User: The target is a DUF1330 domain-containing protein from Chloroflexota.

Target sequence: MPAFVIGQLKEISNPDAFGGYQGAAVPTVVQYGGKLVVNSTKVEGADGDWSPSAVVVLEFESVEQARKWYHSPEYQAVIGQRFDSADSAVIIIDGD

Starting nanobody, numbered sequentially along the chain: EVQLVESGGGVVQPGGSLRLSCAASGFTVSGILMYWYRQAAGIERELIAAISNTDIIGYVDSVKGRFTISRDNSENTMYLQMNSLRAEDTGLYYCARGRPGTLLFWNEEYLIWGQGTLVTVSS

The two are predicted to dock like this:
């Protein structure tokens, strides 16, 4: 069953550094079989206190593969760039 | 004007090799996130390799170990070396780049594309 990784962005504190993160992270996603299914700044808060400025959704063939990517040496080497440049959060969803 | 022009496609036997070129104009290839895609007949275009702004490289499993992405800044060109080619590698190969300054640069709708070069692997 596919799994999904959802990244939300509330605020980008350093746009140039965040762009560097995105550039460095894309090949790690490709390496572990991730596919981009949503990448949008057109996000509407419908209810609750949840209104991110942007949402990214990645699809992996399984939650094991999504975890393998997230915890990989390749991704972990660049993850700090996201933390340093943006107010963001990431969740991993087993689509089972 | 930003342009990408692919070349190097052709007909090759299984097990053979080809090197594709993606010549860039209107920008420099160094420090730019760039991609190789391929499209077989009747199938959606698929991303097969990416090279980051800092030269981090990713390949999909189906080409890993057989294909090598690289770039030559002096020629302003990205390459895809394809070895051990198989019939299922047949297709139209595109290079692409992201648009700077957007969160949408990975979305295919917002990429800048070349015209494609045809690779046929047949005996």
């Amino acid at each position: 069953m596919p799994a999904f990784v959802i990244g939300q962005l509330k605020e980008i504190s350093n746009p140039d550094a965040f762009g560097g993160y995105q550039g460095a992270a894309v090949p790690t996603v490709v390496q572990y079989g991730g596919k981009l299914v949503v990448n949008s700044t057109k996000v509407e808060g419908a209810d609750g206190d949840w209104s991110p400025s942007a949402v990214v959704v990645l699809e992996f063939e399984s939650v094991e593969q999504a975890r393998k990517w997230y915890h990989s040496p390749e991704y972990q080497a660049v993850i700090g760039q996201r933390f340093d440049s943006a107010d963001s959060a990431v969740i991993i969803i087993d689509g089972d | 004007e930003v342009q990408l022009v692919e070349s190097g496609g052709g007909v090759v036997q299984p097990g053979g090799s080809l090197r594709l070129s993606c010549a860039a104009s209107g920008f420099t290839v160094s420090g730019i996130l760039m991609y190789w895609y391929r499209q077989a007949a009747g199938i959606e275009r698929e991303l097969i390799a990416a090279i980051s702004n800092t030269d981090i490289i990713g390949y999909v499993d189906s080409v890993k170990g057989r294909f090598t992405i690289s770039r030559d800044n002096s020629e302003n060109t990205m390459y895809l070396q394809m070895n051990s080619l198989r019939a299922e590698d047949t297709g139209l190969y595109y290079c692409a780049r992201g648009r700077p300054g957007t969160l949408l640069f990975w979305n295919e709708e917002y990429l800048i594309w070349g015209q494609g070069t045809l690779v046929t692997v047949s005996s």

Advisor: All structures and effects on binding discussed here are computed predictions, not measurements.

User: What does N53I/F105Q do in the binder?

Advisor: It ranks better than the start and becomes the best design so far. In CDR3, F105 rests against target Q22, whereas Q105 hydrogen-bonds to the backbone of target G19. In CDR2, N53 grazes target G20, G23 and A24, while I53 has no stable partner. Binder Y35 also gains contact with target V26, and the backbone of binder Y59 bonds to target Q31. This variant alone cannot separate the two substitutions.

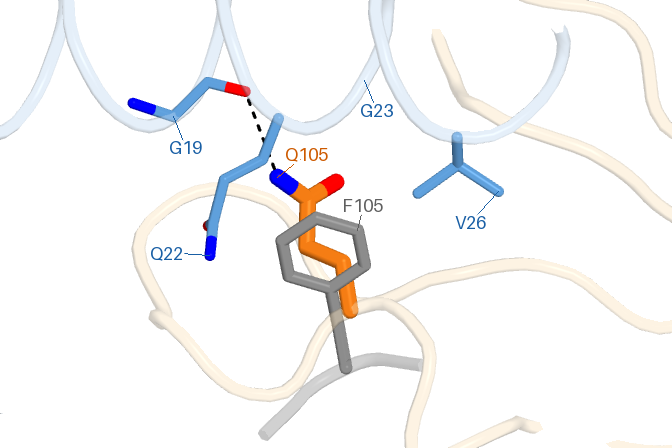
F105Q with the old side chain in gray, the new one in orange, and target G19, Q22, G23 and V26 in blue. Throughout, dashed lines are the polar contacts of just the one model drawn; the discussion ignores those that don't recur across predictions.

User: What about adding S52D/I56N?

Advisor: That comes out behind in the prediction. In CDR2, S52 lies against target P27 and I56 against target A24, but the variant cannot be placed reliably. Charged or more polar groups may suit this nonpolar stretch of helix poorly.

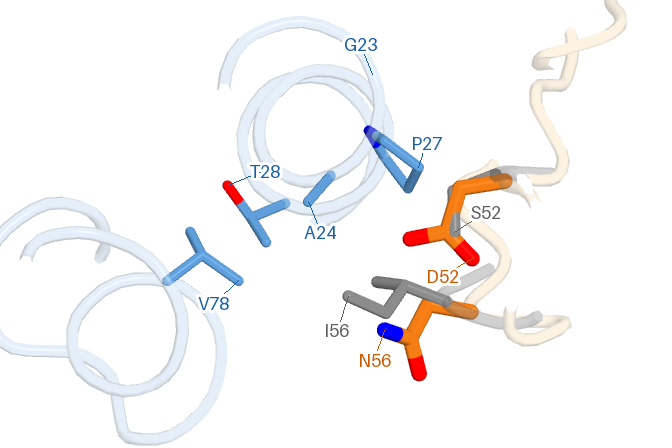
S52D/I56N beside target G23, A24, P27, T28 and V78.

User: And restoring phenylalanine with Q105F?

Advisor: It is expected to hurt. Binder Q105 bonds to the backbone of target G19, which a phenyl ring cannot do, and the binding geometry becomes uncertain. Since only this position changes, the result supports glutamine itself.

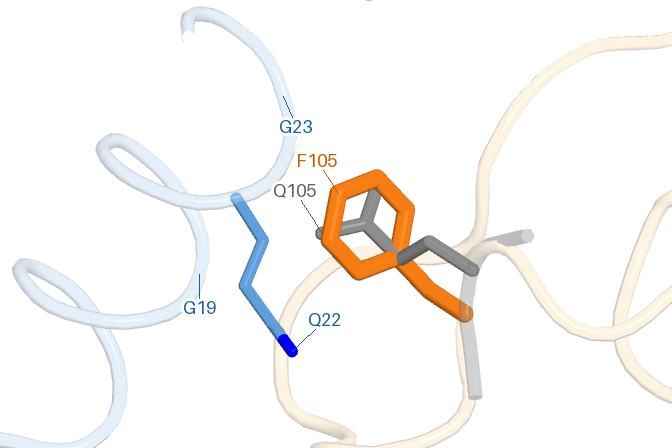
Q105F near target G19, Q22 and G23.

User: How does Q105P fare?

Advisor: It ranks worse, with no dependable model of the complex. Proline has no side-chain amide to offer target G19 and also restricts the CDR3 backbone, either of which could explain the loss. Q105 stays.

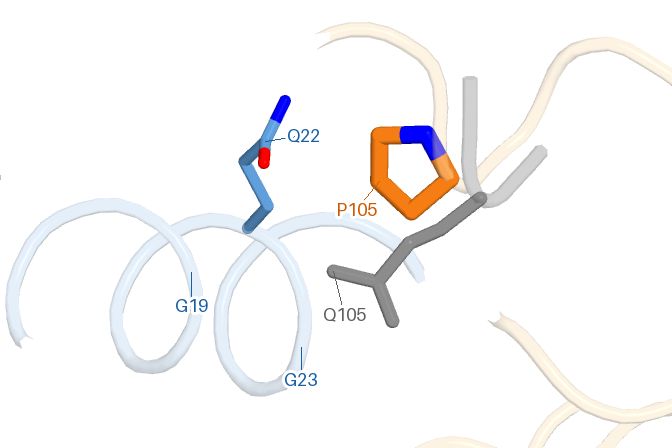
Q105P with target G19, Q22 and G23.

User: What happens with Y35W in CDR1?

Advisor: This is a predicted loss. Both rings touch target V26, but the backbone bond from binder Y59 to target Q31 disappears. The larger indole may nudge the neighboring strands out of position without finding a new partner.

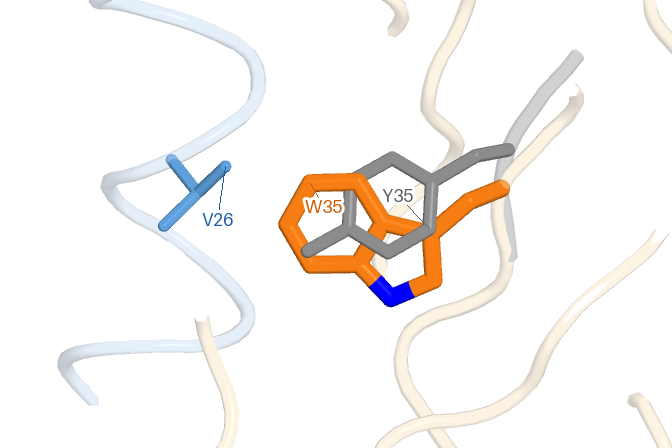
Y35W next to target V26.

User: What does A50D do?

Advisor: It ranks far worse. The methyl group of A50 in CDR2 sits against target P27, and with aspartate no clear binding arrangement emerges. A likely reason is that a larger, charged group would have to shed water to fit against a proline ring that offers it no hydrogen bond.

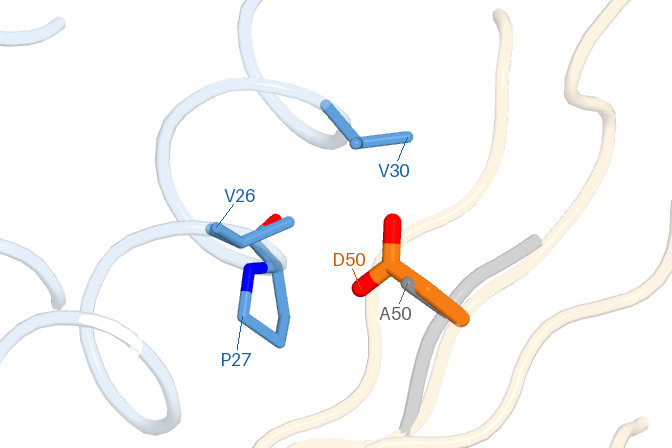
A50D laid onto the earlier design's pose, with target V26, P27 and V30.

User: How about L33F/W106M?

Advisor: The pair brings a large predicted loss. L33 in CDR1 covers target G23, V26 and P27, while W106 in CDR3 nestles among target V26, V29, L36 and L58. The new contacts are too uncertain to describe. Phenylalanine may crowd the helix, and methionine may leave the hydrophobic patch underfilled, but their shares are unknown.

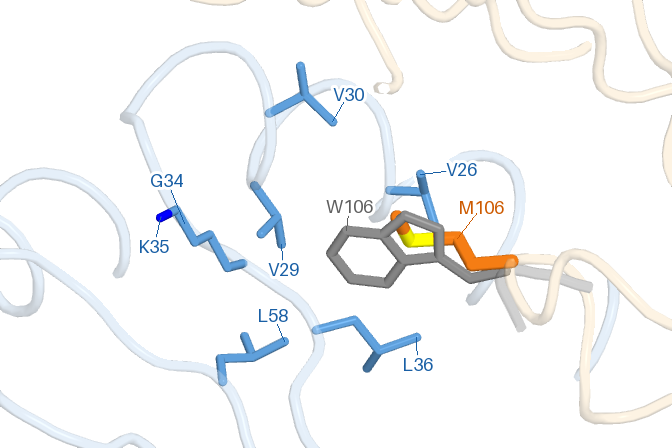
W106M among target residues including V26, V29, L36 and L58.

User: What is the effect of L103P?

Advisor: It falls far behind in the prediction. L103 in CDR3 presses its side chain against target I12, F18 and T41, and its backbone hydrogen-bonds to target Q22 and N39. The variant has no trustworthy placement. Proline is shorter, more rigid and lacks a backbone NH, so it could disturb both roles.

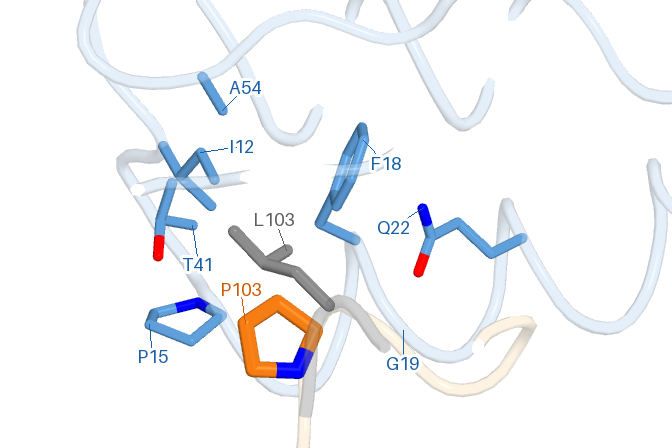
L103P with surrounding target residues including I12, F18, Q22 and T41.

User: And L104N/Q105I, just along the loop?

Advisor: That variant ranks worse. Binder L104 leans on target N39 and Q105 bonds to target G19, while the positions of their replacements are unresolved. Losing the glutamine amide would fit the earlier results at 105, though L104N may contribute.

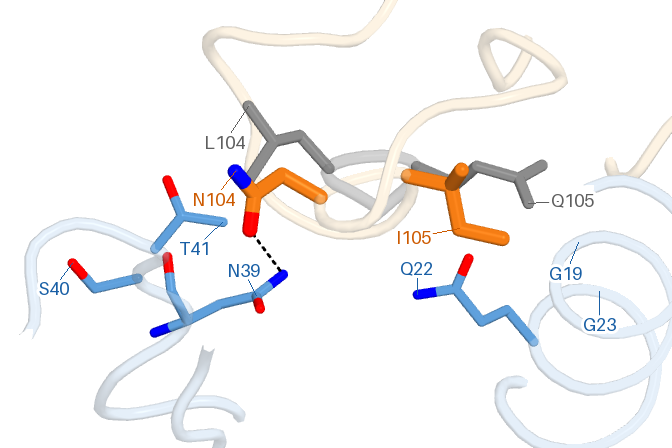
L104N/Q105I with target G19, Q22, G23, N39, S40 and T41.

User: What if I53N puts the asparagine back?

Advisor: It comes out ahead in the prediction and is carried forward. Where binder I53 has no lasting contact, N53 hydrogen-bonds to the backbone of target G20 and lies against G23. Glycines leave the helix backbone accessible, which plausibly suits a small amide. The best design so far now differs from the start only by F105Q.

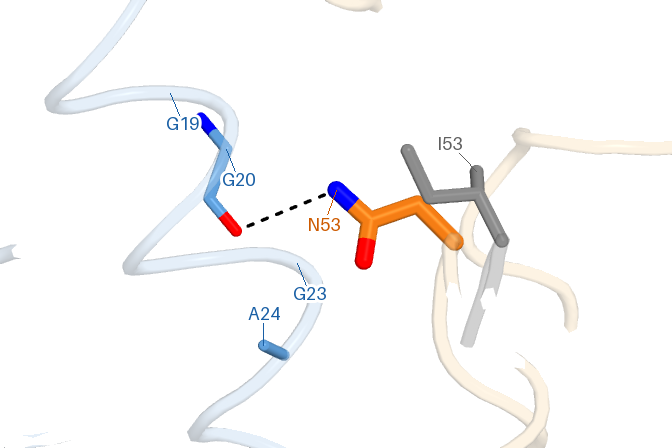
I53N facing target G19, G20, G23 and A24.

User: How does L103I/Q105L compare with that?

Advisor: It ranks far worse. Binder I103 still touches target I12, F18 and T41 and keeps the backbone bond to Q22, but loses the bond to N39. Binder L105 meets target G19 and Q22 without hydrogen bonding. Binder N53 also lets go of target G20 and G23, and binder Y59 of target Q31. Nonpolar contact seems a poor replacement for these bonds, though neither substitution is isolated.

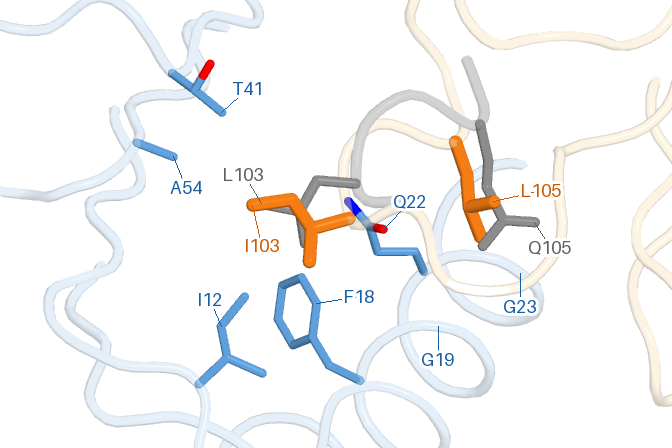
L103I/Q105L with target residues including I12, F18, G19, Q22 and T41.

User: What about T102E?

Advisor: It is expected to hurt considerably. Both threonine and glutamate at this CDR3 position only skim target Q22, and the backbone bond from binder Y59 to target Q31 is lost. The local contacts do not explain so large an effect.

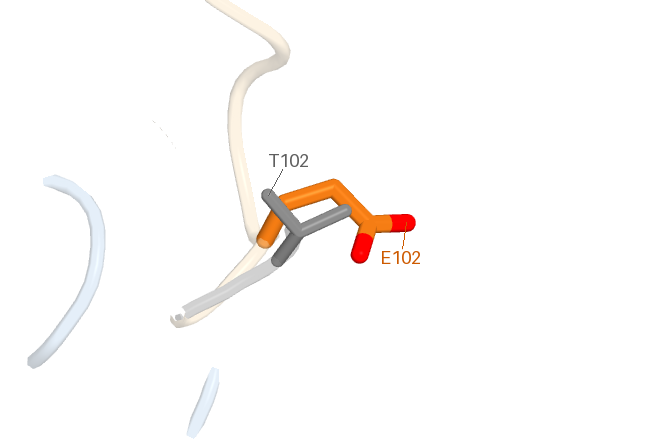
T102E, with no target residue close enough to be drawn.

User: What does T54L/I56M do in CDR2?

Advisor: The prediction puts it behind. Binder T54 and I56 only brush the target, around A24, whereas L54 settles against target A24 and M56 reaches target E74 and V78. Closer contact does not translate into a better ranking here, and the reason is unclear.

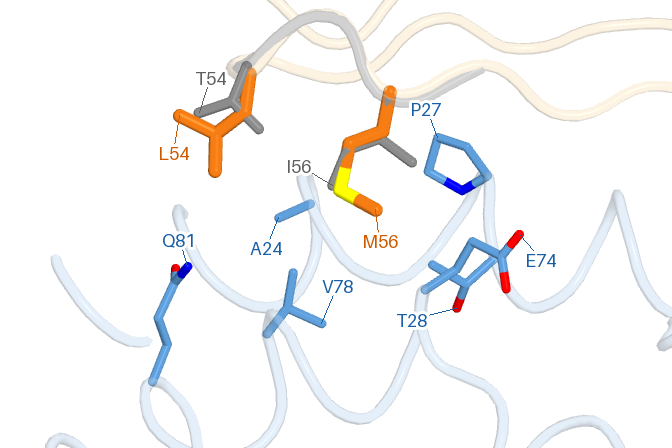
T54L/I56M with target residues including A24, E74 and V78.

User: And L103Q?

Advisor: That is a large predicted loss. Binder Q103 retains target F18, T41 and the backbone bond to Q22, but gives up I12 and the bond to N39. Binder Y35 and N53 lose their contacts too. A polar amide is probably a poor match for the hydrophobic surface of target I12 and F18.

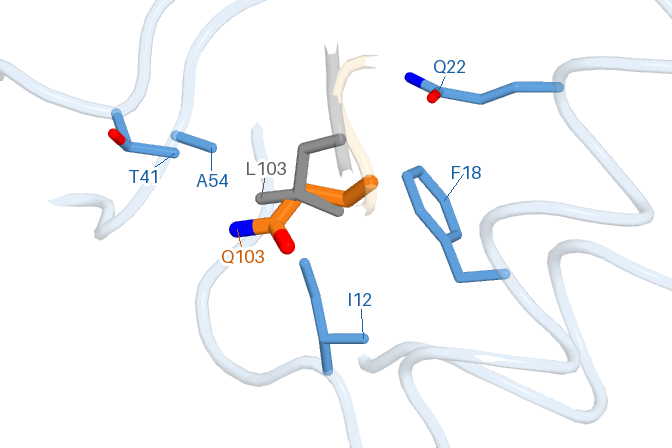
L103Q near target I12, F18, Q22, T41 and A54.

User: How does Y59L turn out?

Advisor: It is expected to help, and it joins the best design so far. This CDR2 position bonds to target Q31 through its backbone, so leucine preserves the interaction. Binder K64, in the framework, now also rests against Q31. Replacing the ring with a smaller aliphatic group may let this edge fit more closely.

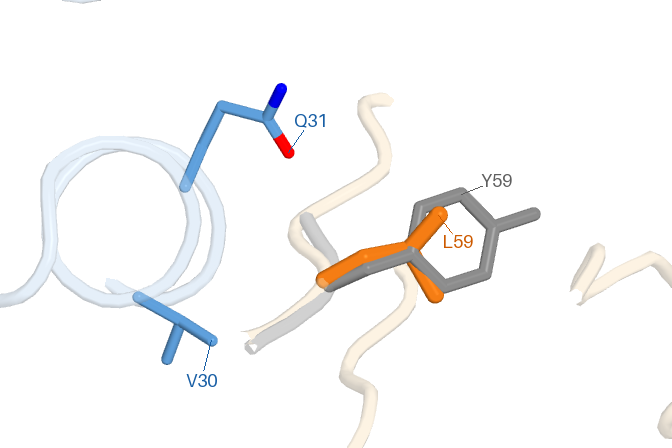
Y59L beside target V30 and Q31.

User: What about L33G/L59H?

Advisor: It ranks worse. Binder H59 keeps the backbone bond to target Q31, but G33 loses leucine's hold on target G23, V26 and P27. Binder N53 also parts from target G20 and G23, and binder K64 no longer lies against Q31. A gap left by glycine is a plausible cause, although histidine may share the blame.

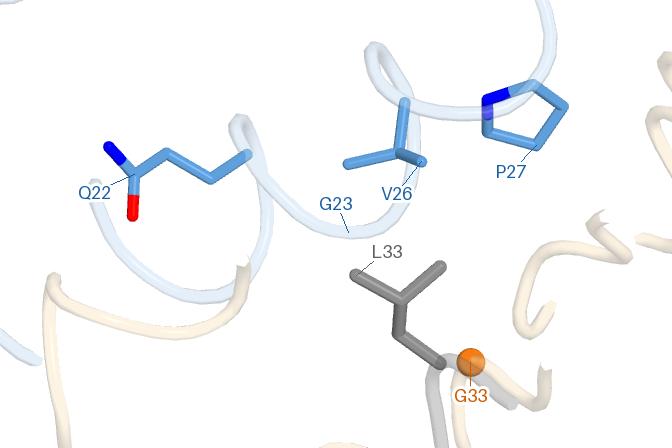
L33G opposite target Q22, G23, V26 and P27.

User: What does Q105F do with binder N53 and L59 in place?

Advisor: Here it comes out far behind in the prediction. Binder Q105 hydrogen-bonds to target Q22 and the G19 backbone, while F105 merely leans on Q22. Binder L104 gains contact with target S40 and T41, but binder Y35, S52 and L59 lose their links to target V26, A24 and Q31, respectively. This suggests that glutamine helps align the wider interface.

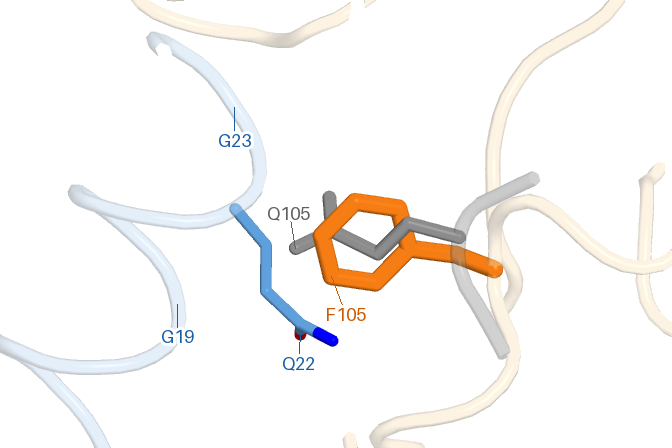
Q105F alongside target G19, Q22 and G23.

User: And I56Q?

Advisor: The ranking is essentially unchanged, so I56 stays. Either side chain makes only glancing contact with target A24, P27, T28 and V78, which may be why a polar residue is tolerated.

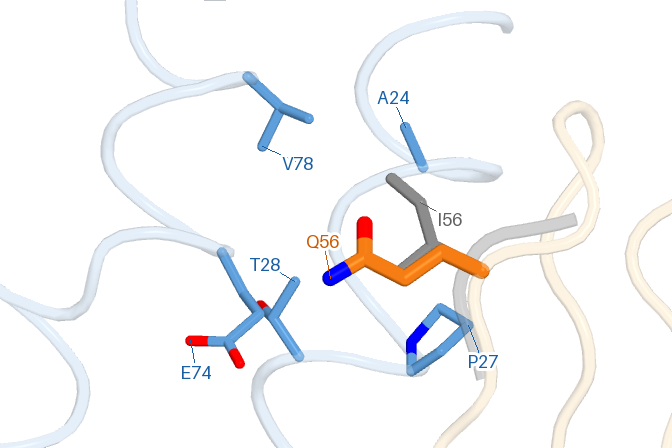
I56Q near target A24, P27, T28, E74 and V78.

User: What happens with I57P/L104F?

Advisor: It gives a predicted gain, and both substitutions are kept. P57 in CDR2, like isoleucine, only grazes target P27 and Q31. In CDR3, L104 rests on target N39, while F104 lightly touches N39, S40 and T41. Binder N53 gains a backbone-to-backbone bond with target G23, although binder S52 loses contact with target A24, and binder L103 with target T41. The benefit may come from a shift in how the loops sit, and neither substitution can be credited alone.

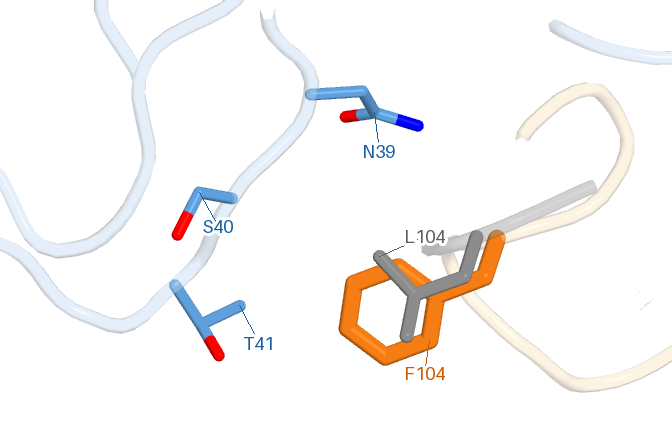
L104F beside target N39, S40 and T41.

User: Which design is best overall?

Advisor: The one carrying I57P/Y59L/L104F/F105Q, which ranks far better than the start and has a confidently predicted interface.

Its sequence is: EVQLVESGGGVVQPGGSLRLSCAASGFTVSGILMYWYRQAAGIERELIAAISNTDIPGLVDSVKGRFTISRDNSENTMYLQMNSLRAEDTGLYYCARGRPGTLFQWNEEYLIWGQGTLVTVSS

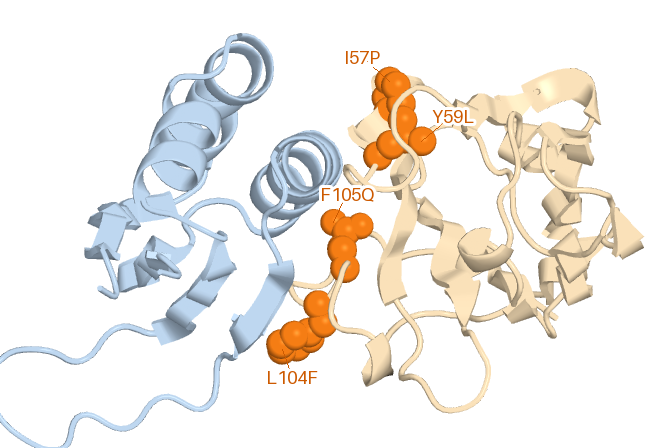
The whole final complex, with the target in pale blue, the binder in pale orange and the side chains that differ from the start as orange spheres.

User: What does this target want from a binder?

Advisor: The predictions favor hydrophobic side chains of well-matched size. Binder L103 meets target I12 and F18, and binder W106 covers target V26, V29, L36 and L58. Binder L33, Y35 and L47, with the small A50 and S52, line the target helix from G23 to V30.

They also favor amides at binder N53 and Q105, which bond to the accessible backbone of target G20 and G19. Further hydrogen bonds link the binder's L103 backbone to target Q22 and N39, binder N107 to target N39, and binder L59 and K64 to target Q31. Leucine is preferred to tyrosine at 59, P57 and F104 are favored as a pair, and position 56 accepts isoleucine or glutamine.

The predictions argue against acidic residues at binder positions 50 and 102, proline or glutamine at 103, phenylalanine or proline at 105, and tryptophan at 35. Replacing L33, S52 or W106 also looks unfavorable, though that evidence comes only from paired substitutions.